Mutating a minibinder against a response regulatory domain

The starting design is a helical minibinder of 63 residues, set against a response regulatory domain-containing protein from Pseudomonadota. Every structure and outcome here is computed, not measured.

Target: MRHLLIIEDDDDLRHELVELVEALGGHAIGARSGHEALVLLDGACSVDVILCDLRLKAESGLDVLRMLRHRRSTSTTEPTMYLMTGHLDLTAAALSDIATTTSGLFTKPLRTATLRALVAGQTGSTGDA

Starting design: MSEAARRFIREFRQYGWLDDPEAMVEVARLAVARGLSPDSFERQRERIHEIAIEVLREQRARQ

In silico complex, binder last:
Amino acid sequence: MRHLLIIEDDDDLRHELVELVEALGGHAIGARSGHEALVLLDGACSVDVILCDLRLKAESGLDVLRMLRHRRSTSTTEPTMYLMTGHLDLTAAALSDIATTTSGLFTKPLRTATLRALVAGQTGSTGDA
Amino acid sequence: MSEAARRFIREFRQYGWLDDPEAMVEVARLAVARGLSPDSFERQRERIHEIAIEVLREQRARQ
């Protein structure tokens, strides 16, 4: 089963997502910021998927994922990176940046079918519009 | 199935995250059995989530 890193600054939502992933048979750890995520990844945590909120309190999730992707670990394969958002009023330029940096974007609330696919390793399917 | 349970299922469909039909029915039945009201779905969201986790874990354990 796959290991997920969930980057979400809302404590309640972050804990809910961790619990859902685990209930579906995956493994999840949570971070509230890009800095916490970096510390976890430096700590030899094995992570297959990163799921990051597009709008974190102090920073853009896209910028966080760029920083994490730039900083590759030689001890693990590069994780597949996704963004999640509560709203889809994004410009075409922002969507292009997301498509260049990530494997996809999901709208909140994340459905159990989406989380099951991430846990099962059915990554690489194009995300829906 | 009770009227309260059907109302819980309608709330799940409106708010969207639990989309497994078997899980929805069982969560609705357990919520009603534990005295939760669909009229207070948003106020009881954390408890409904806990029930959903129980149901999903039980489904997985049977596989």

The binder's third helix lays H49, I53, L56, R57 and R60 along the target's E16, E19, L20, A23, L24 and G25. A binder loop carrying G16, W17, D19 and D20 meets the target from P109 to R116. Each variant is built on, and compared with, the best so far: the working design.

1. Q: The binder's E46, on the third helix, has no steady target contact. Does E46R improve binding? A: Yes, predicted binding goes up. R46 finds no steady partner either, and binder D19 loses its salt bridge to target R111 and some hydrogen bonding to T112. Positive charge may suit the acidic target surface nearby. E46R is kept.

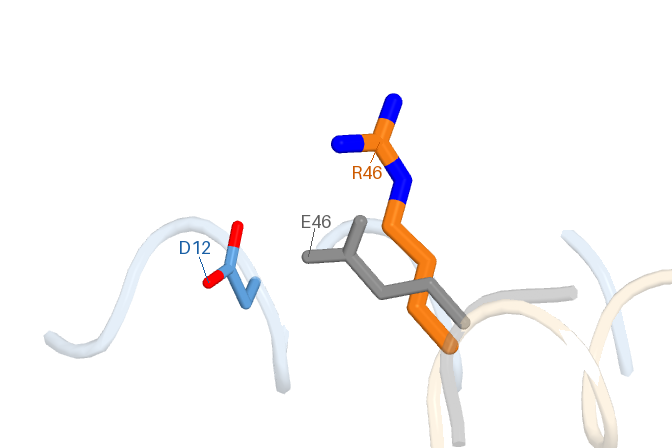
E46R near target D12, with the old side chain gray, the new one orange and the target blue. Here and below, any dashes link polar atoms that lie close in one sampled model; only those that persist from model to model count as bonds in the text.

2. Q: Binder D19 hydrogen-bonds to the target's T112 and A113 backbone, I53 rests on its E19, L20 and A23, and L56 on its L24. How is binding affected by D19H+I53M+L56T? A: Very negatively, in the prediction. No reliable pose emerges, and the blame cannot be divided.

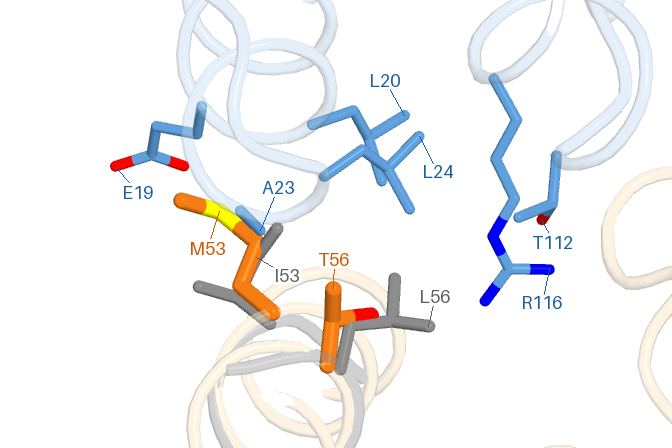
L56T+I53M overlaid on the earlier pose, with target E19, L20, A23 and L24.

3. Q: Binder R60, late in the third helix, lies against target L24 and G25. May I ask whether R60A is bad news? A: Yes, predicted binding falls. Alanine only grazes target A23. Hydrogen bonds appear from binder D19 and Q59 to target T112 and R116, but apparently cannot replace arginine's reach.

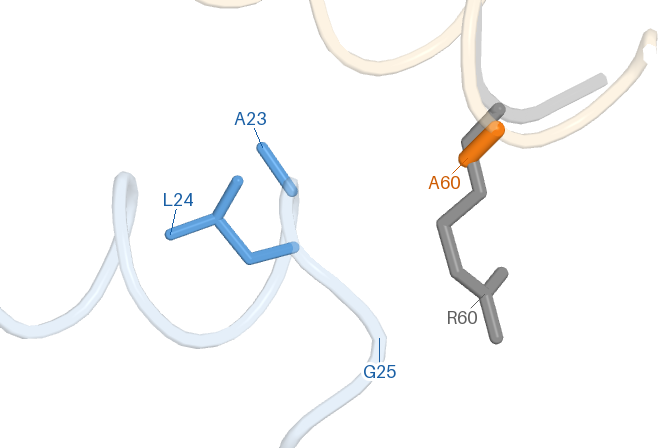
R60A with target A23, L24 and G25.

4. Q: Binder W17 touches target L20 and T112, D19 bonds to target T112 and A113, and H49 meets target E16, E19 and L20. Does W17Y+D19R+H49Y help? A: No, modelled binding is far worse, with no trustworthy placement. Arginine at 19 might be repelled by target R111 and R116, though its effect is not isolated.

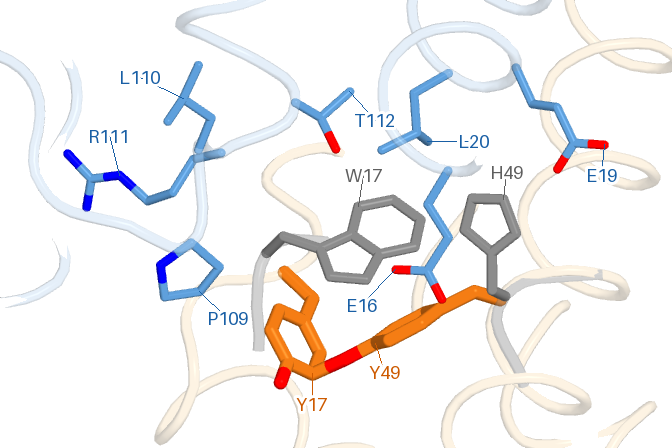
W17Y+H49Y overlaid on the earlier pose, with target E16, E19, L20 and T112.

5. Q: Binder Y15, on the first helix, skims target P109, while loop residue L18 skims target T112. What does Y15L+L18Q do to binding? A: Predicted binding drops sharply, and the pose becomes uncertain. Such light contacts do not explain it; perhaps these residues shape the loop.

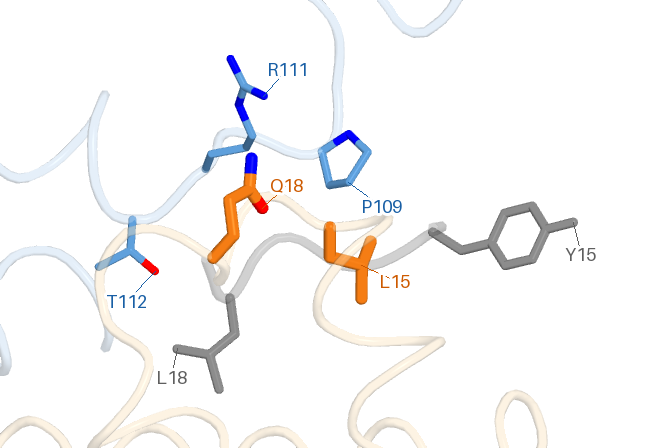
Y15L+L18Q overlaid on the earlier pose, with target P109, R111 and T112.

6. Q: Binder W17 and H49 both lean on target L20. Is W17L+H49Y bad news? A: Yes, very bad for predicted binding. The binder has no convincing placement. Leucine may fill tryptophan's space poorly, but the tyrosine could also be responsible.

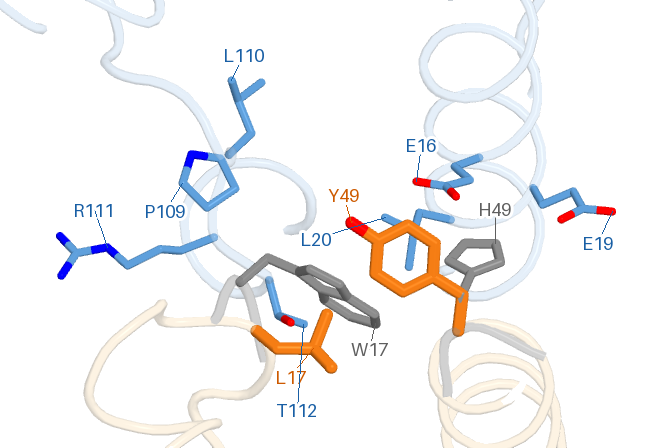
W17L+H49Y overlaid on the earlier pose, with target E16, L20, P109 and T112.

7. Q: Binder H49 sits against target E16 and L20 and hydrogen-bonds to E19. Does H49F make a better binder? A: Yes, computed binding rises. F49 gives up that bond and rests on target E16 and E19, while binder W17 and D19 gain contact with target T112. The nonpolar ring probably suits the glutamates' carbon stems. H49F joins the working design.

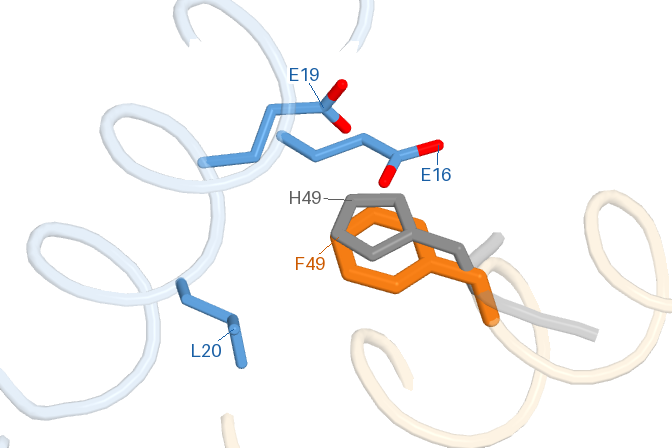
H49F with target E16, E19 and L20.

8. Q: Binder D19 now touches target R111 and bonds to T112 and A113; binder R45, on the third helix, forms a salt bridge with target E16. How does D19E+R45Y affect binding? A: The predicted effect is strongly negative, leaving no dependable pose. Tyrosine cannot keep the bridge, and glutamate may be too long for aspartate's bonds.

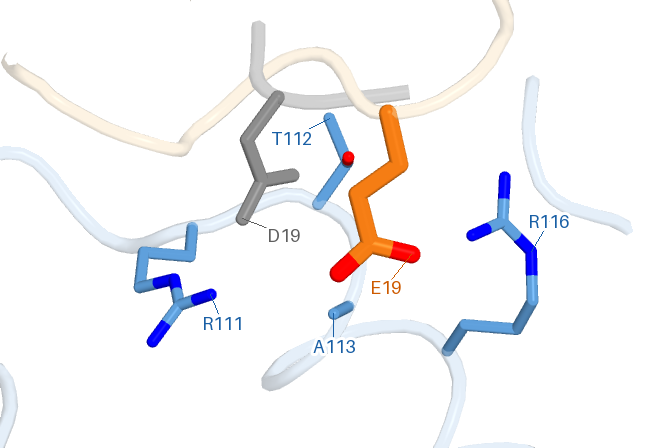
D19E with target R111, T112, A113 and R116.

9. Q: Binder Y15 only brushes target P109. Would Y15T be bad news? A: Yes, predicted binding is far weaker. T15 still brushes that proline, but binder W17 loses its packing on target L20 and T112, and binder Q59 its bond to target R116. The harm seems indirect.

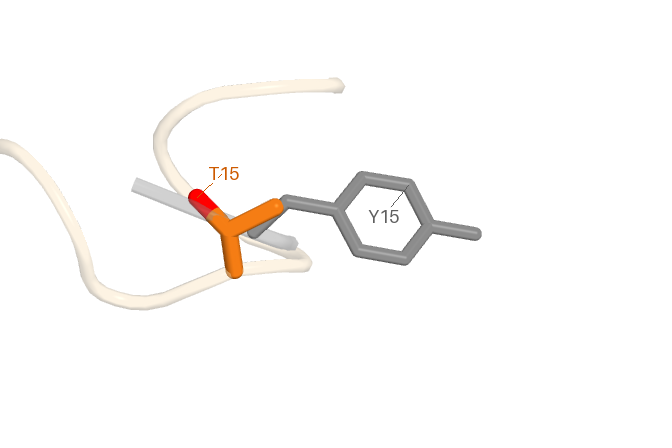
Y15T, with no target residue close enough to draw.

10. Q: Alongside binder D19's hydrogen bonds, D20 pairs with target R116, and R46 now with target E16 and E19. Does D19S+D20A+R46M strengthen binding? A: No, it is expected to bind far worse. No clear pose is found, plausibly because charges complementing both target patches vanish together.

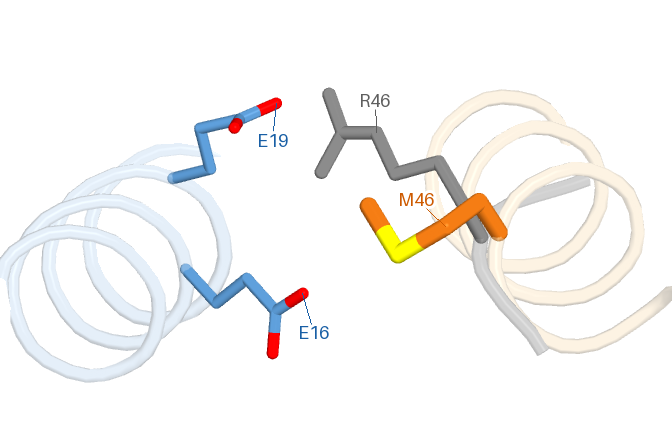
R46M overlaid on the earlier pose, with target E16 and E19.

11. Q: Binder D19 engages target R111, T112 and A113. How is binding affected by D19A alone? A: Very negatively, as modelled. Alanine loses the hydrogen bonds and scarcely reaches target R111, while binder W17 and L56 also shed contacts. Aspartate's carboxylate likely anchors the loop.

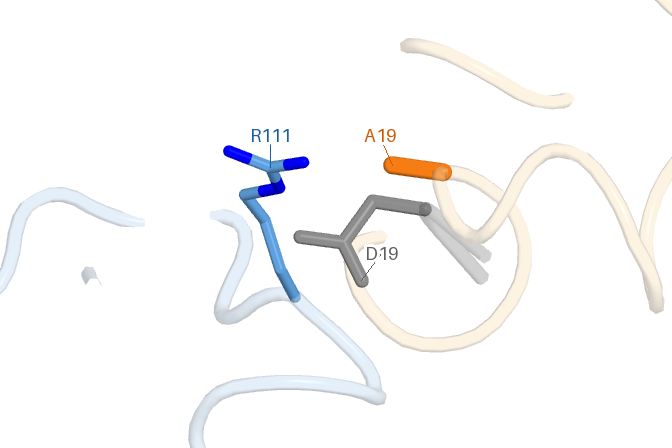
D19A with target R111, the old binder overlaid on the new pose.

12. Q: Binder G16 grazes target R111, R45 bridges to target E16, and L56 rests on target L24. Is G16A+R45Q+L56V bad news? A: Yes, predicted binding falls steeply, and the pose is unresolved. A stiffer loop, a lost charge or a shorter side chain could each contribute.

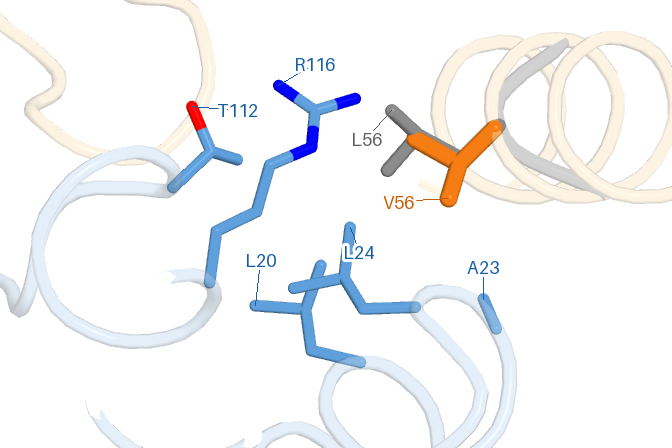
L56V overlaid on the earlier pose, with target L20, A23 and L24.

13. Q: On the binder's first helix, E11 has no lasting target contact and Y15 brushes target P109. Does E11R+Y15T improve binding? A: Yes, predicted binding goes up. Since Y15T alone does badly, E11R makes the difference here. Contacts at both positions are unchanged and offer no explanation. Both mutations are kept.

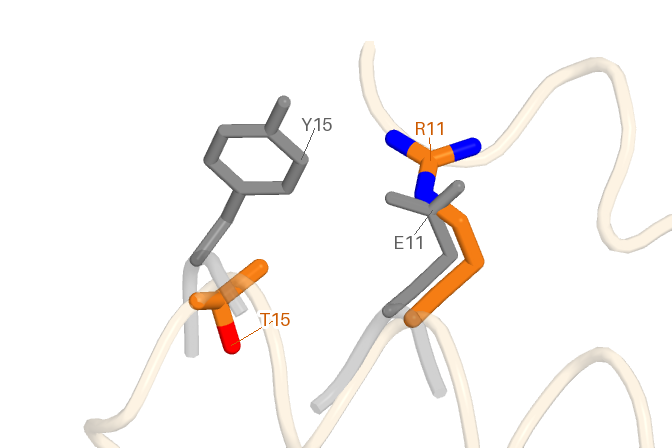
E11R+Y15T, with no target residue close enough to draw.

14. Q: Binder G16 skims target R111, and binder A23, on the second helix, has no steady contact. Binder R60 covers target L24 and G25 and bonds to the target's A23 backbone. How does G16P+A23T+R60A affect binding? A: Computed binding suffers greatly. P16 meets target P109 and binder D19 packs against target T112, but A60 hardly reaches the target, and binder W17 loses packing and a backbone bond. Proline may distort the loop, compounding the loss of arginine.

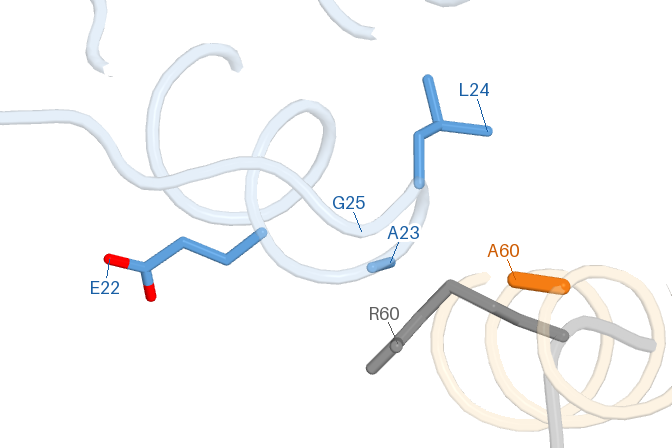
R60A with target E22, A23, L24 and G25.

15. Q: Binder D39 sits in a loop without steady target contact. Is D39G bad news? A: Yes, modelled binding is much worse. G39 makes no steady contact either, and binder W17 stops packing against target T112. The contacts leave so large a drop unexplained.

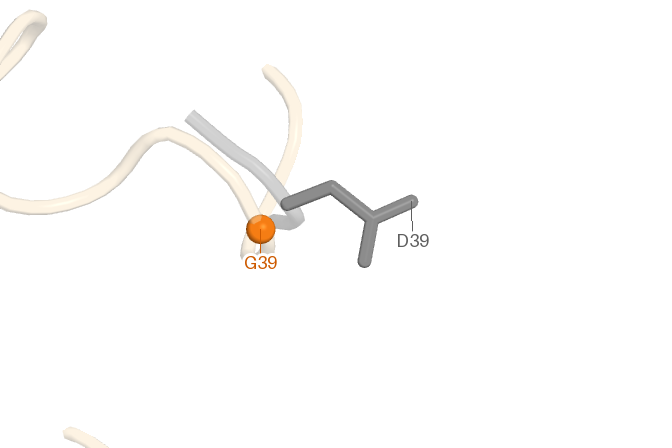
D39G, with no target residue close enough to draw.

16. Q: Binder V32 on the second helix, D39 in its loop and E50 on the third helix all lack steady target contact. Does V32L+D39G+E50K help? A: Yes, predicted binding improves. The new residues gain no steady contacts, but the backbone-to-backbone bond with target T112 passes from binder W17 to G16, and W17 leaves target P109 and hydrogen-bonds to target E16. V32L, E50K or both apparently offset D39G, perhaps through internal packing or charge. All three are kept.

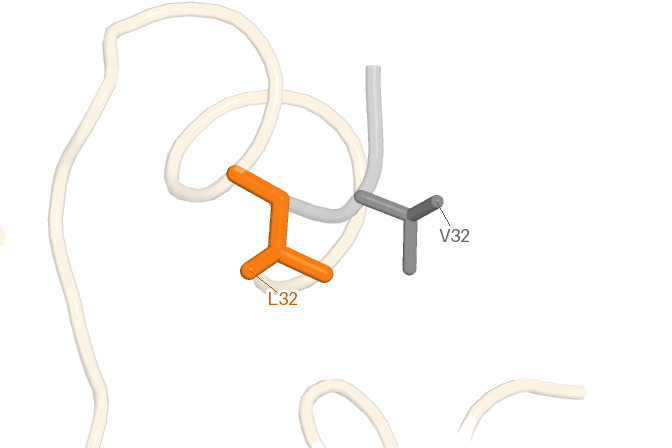
V32L, with no target residue close enough to draw.

The best design overall carries E11R+Y15T+V32L+D39G+E46R+H49F+E50K. It is predicted to bind far better than the start, with a confidently modelled interface.

Final design: MSEAARRFIRRFRQTGWLDDPEAMVEVARLALARGLSPGSFERQRRRIFKIAIEVLREQRARQ

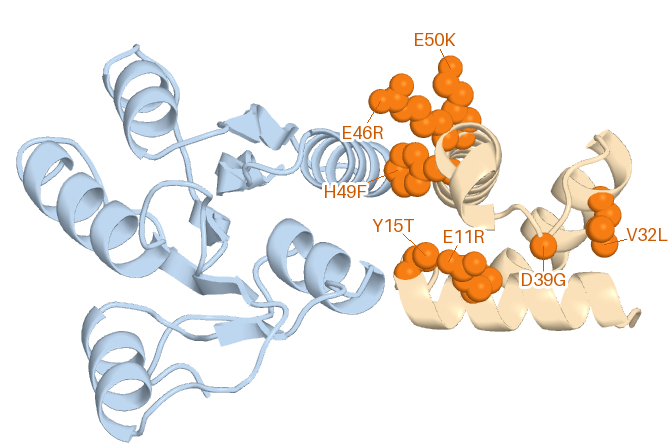
The final complex, with the target pale blue, the binder pale orange and side chains that differ from the start as orange spheres.

What does this target want? Along the binder's third helix, the predictions favor nonpolar F49 and I53 over the surface around target L20, and long R57 and R60 reaching target A23 to G25. They also favor positive R45 and R46, which end up paired with target E16 and D12. In the binder loop, they favor G16 and W17, bonded through their backbones to target T112, and a short, acidic D19, which finally rests on target T112 and A113 and pairs with R116.

The predictions argue against trimming binder D19 or R60 to alanine, and every variant altering binder positions 16 to 20 fares far worse, though most carry other mutations too. Away from the main contacts, context matters: Y15T and D39G are disfavored alone, yet each is accepted in combination.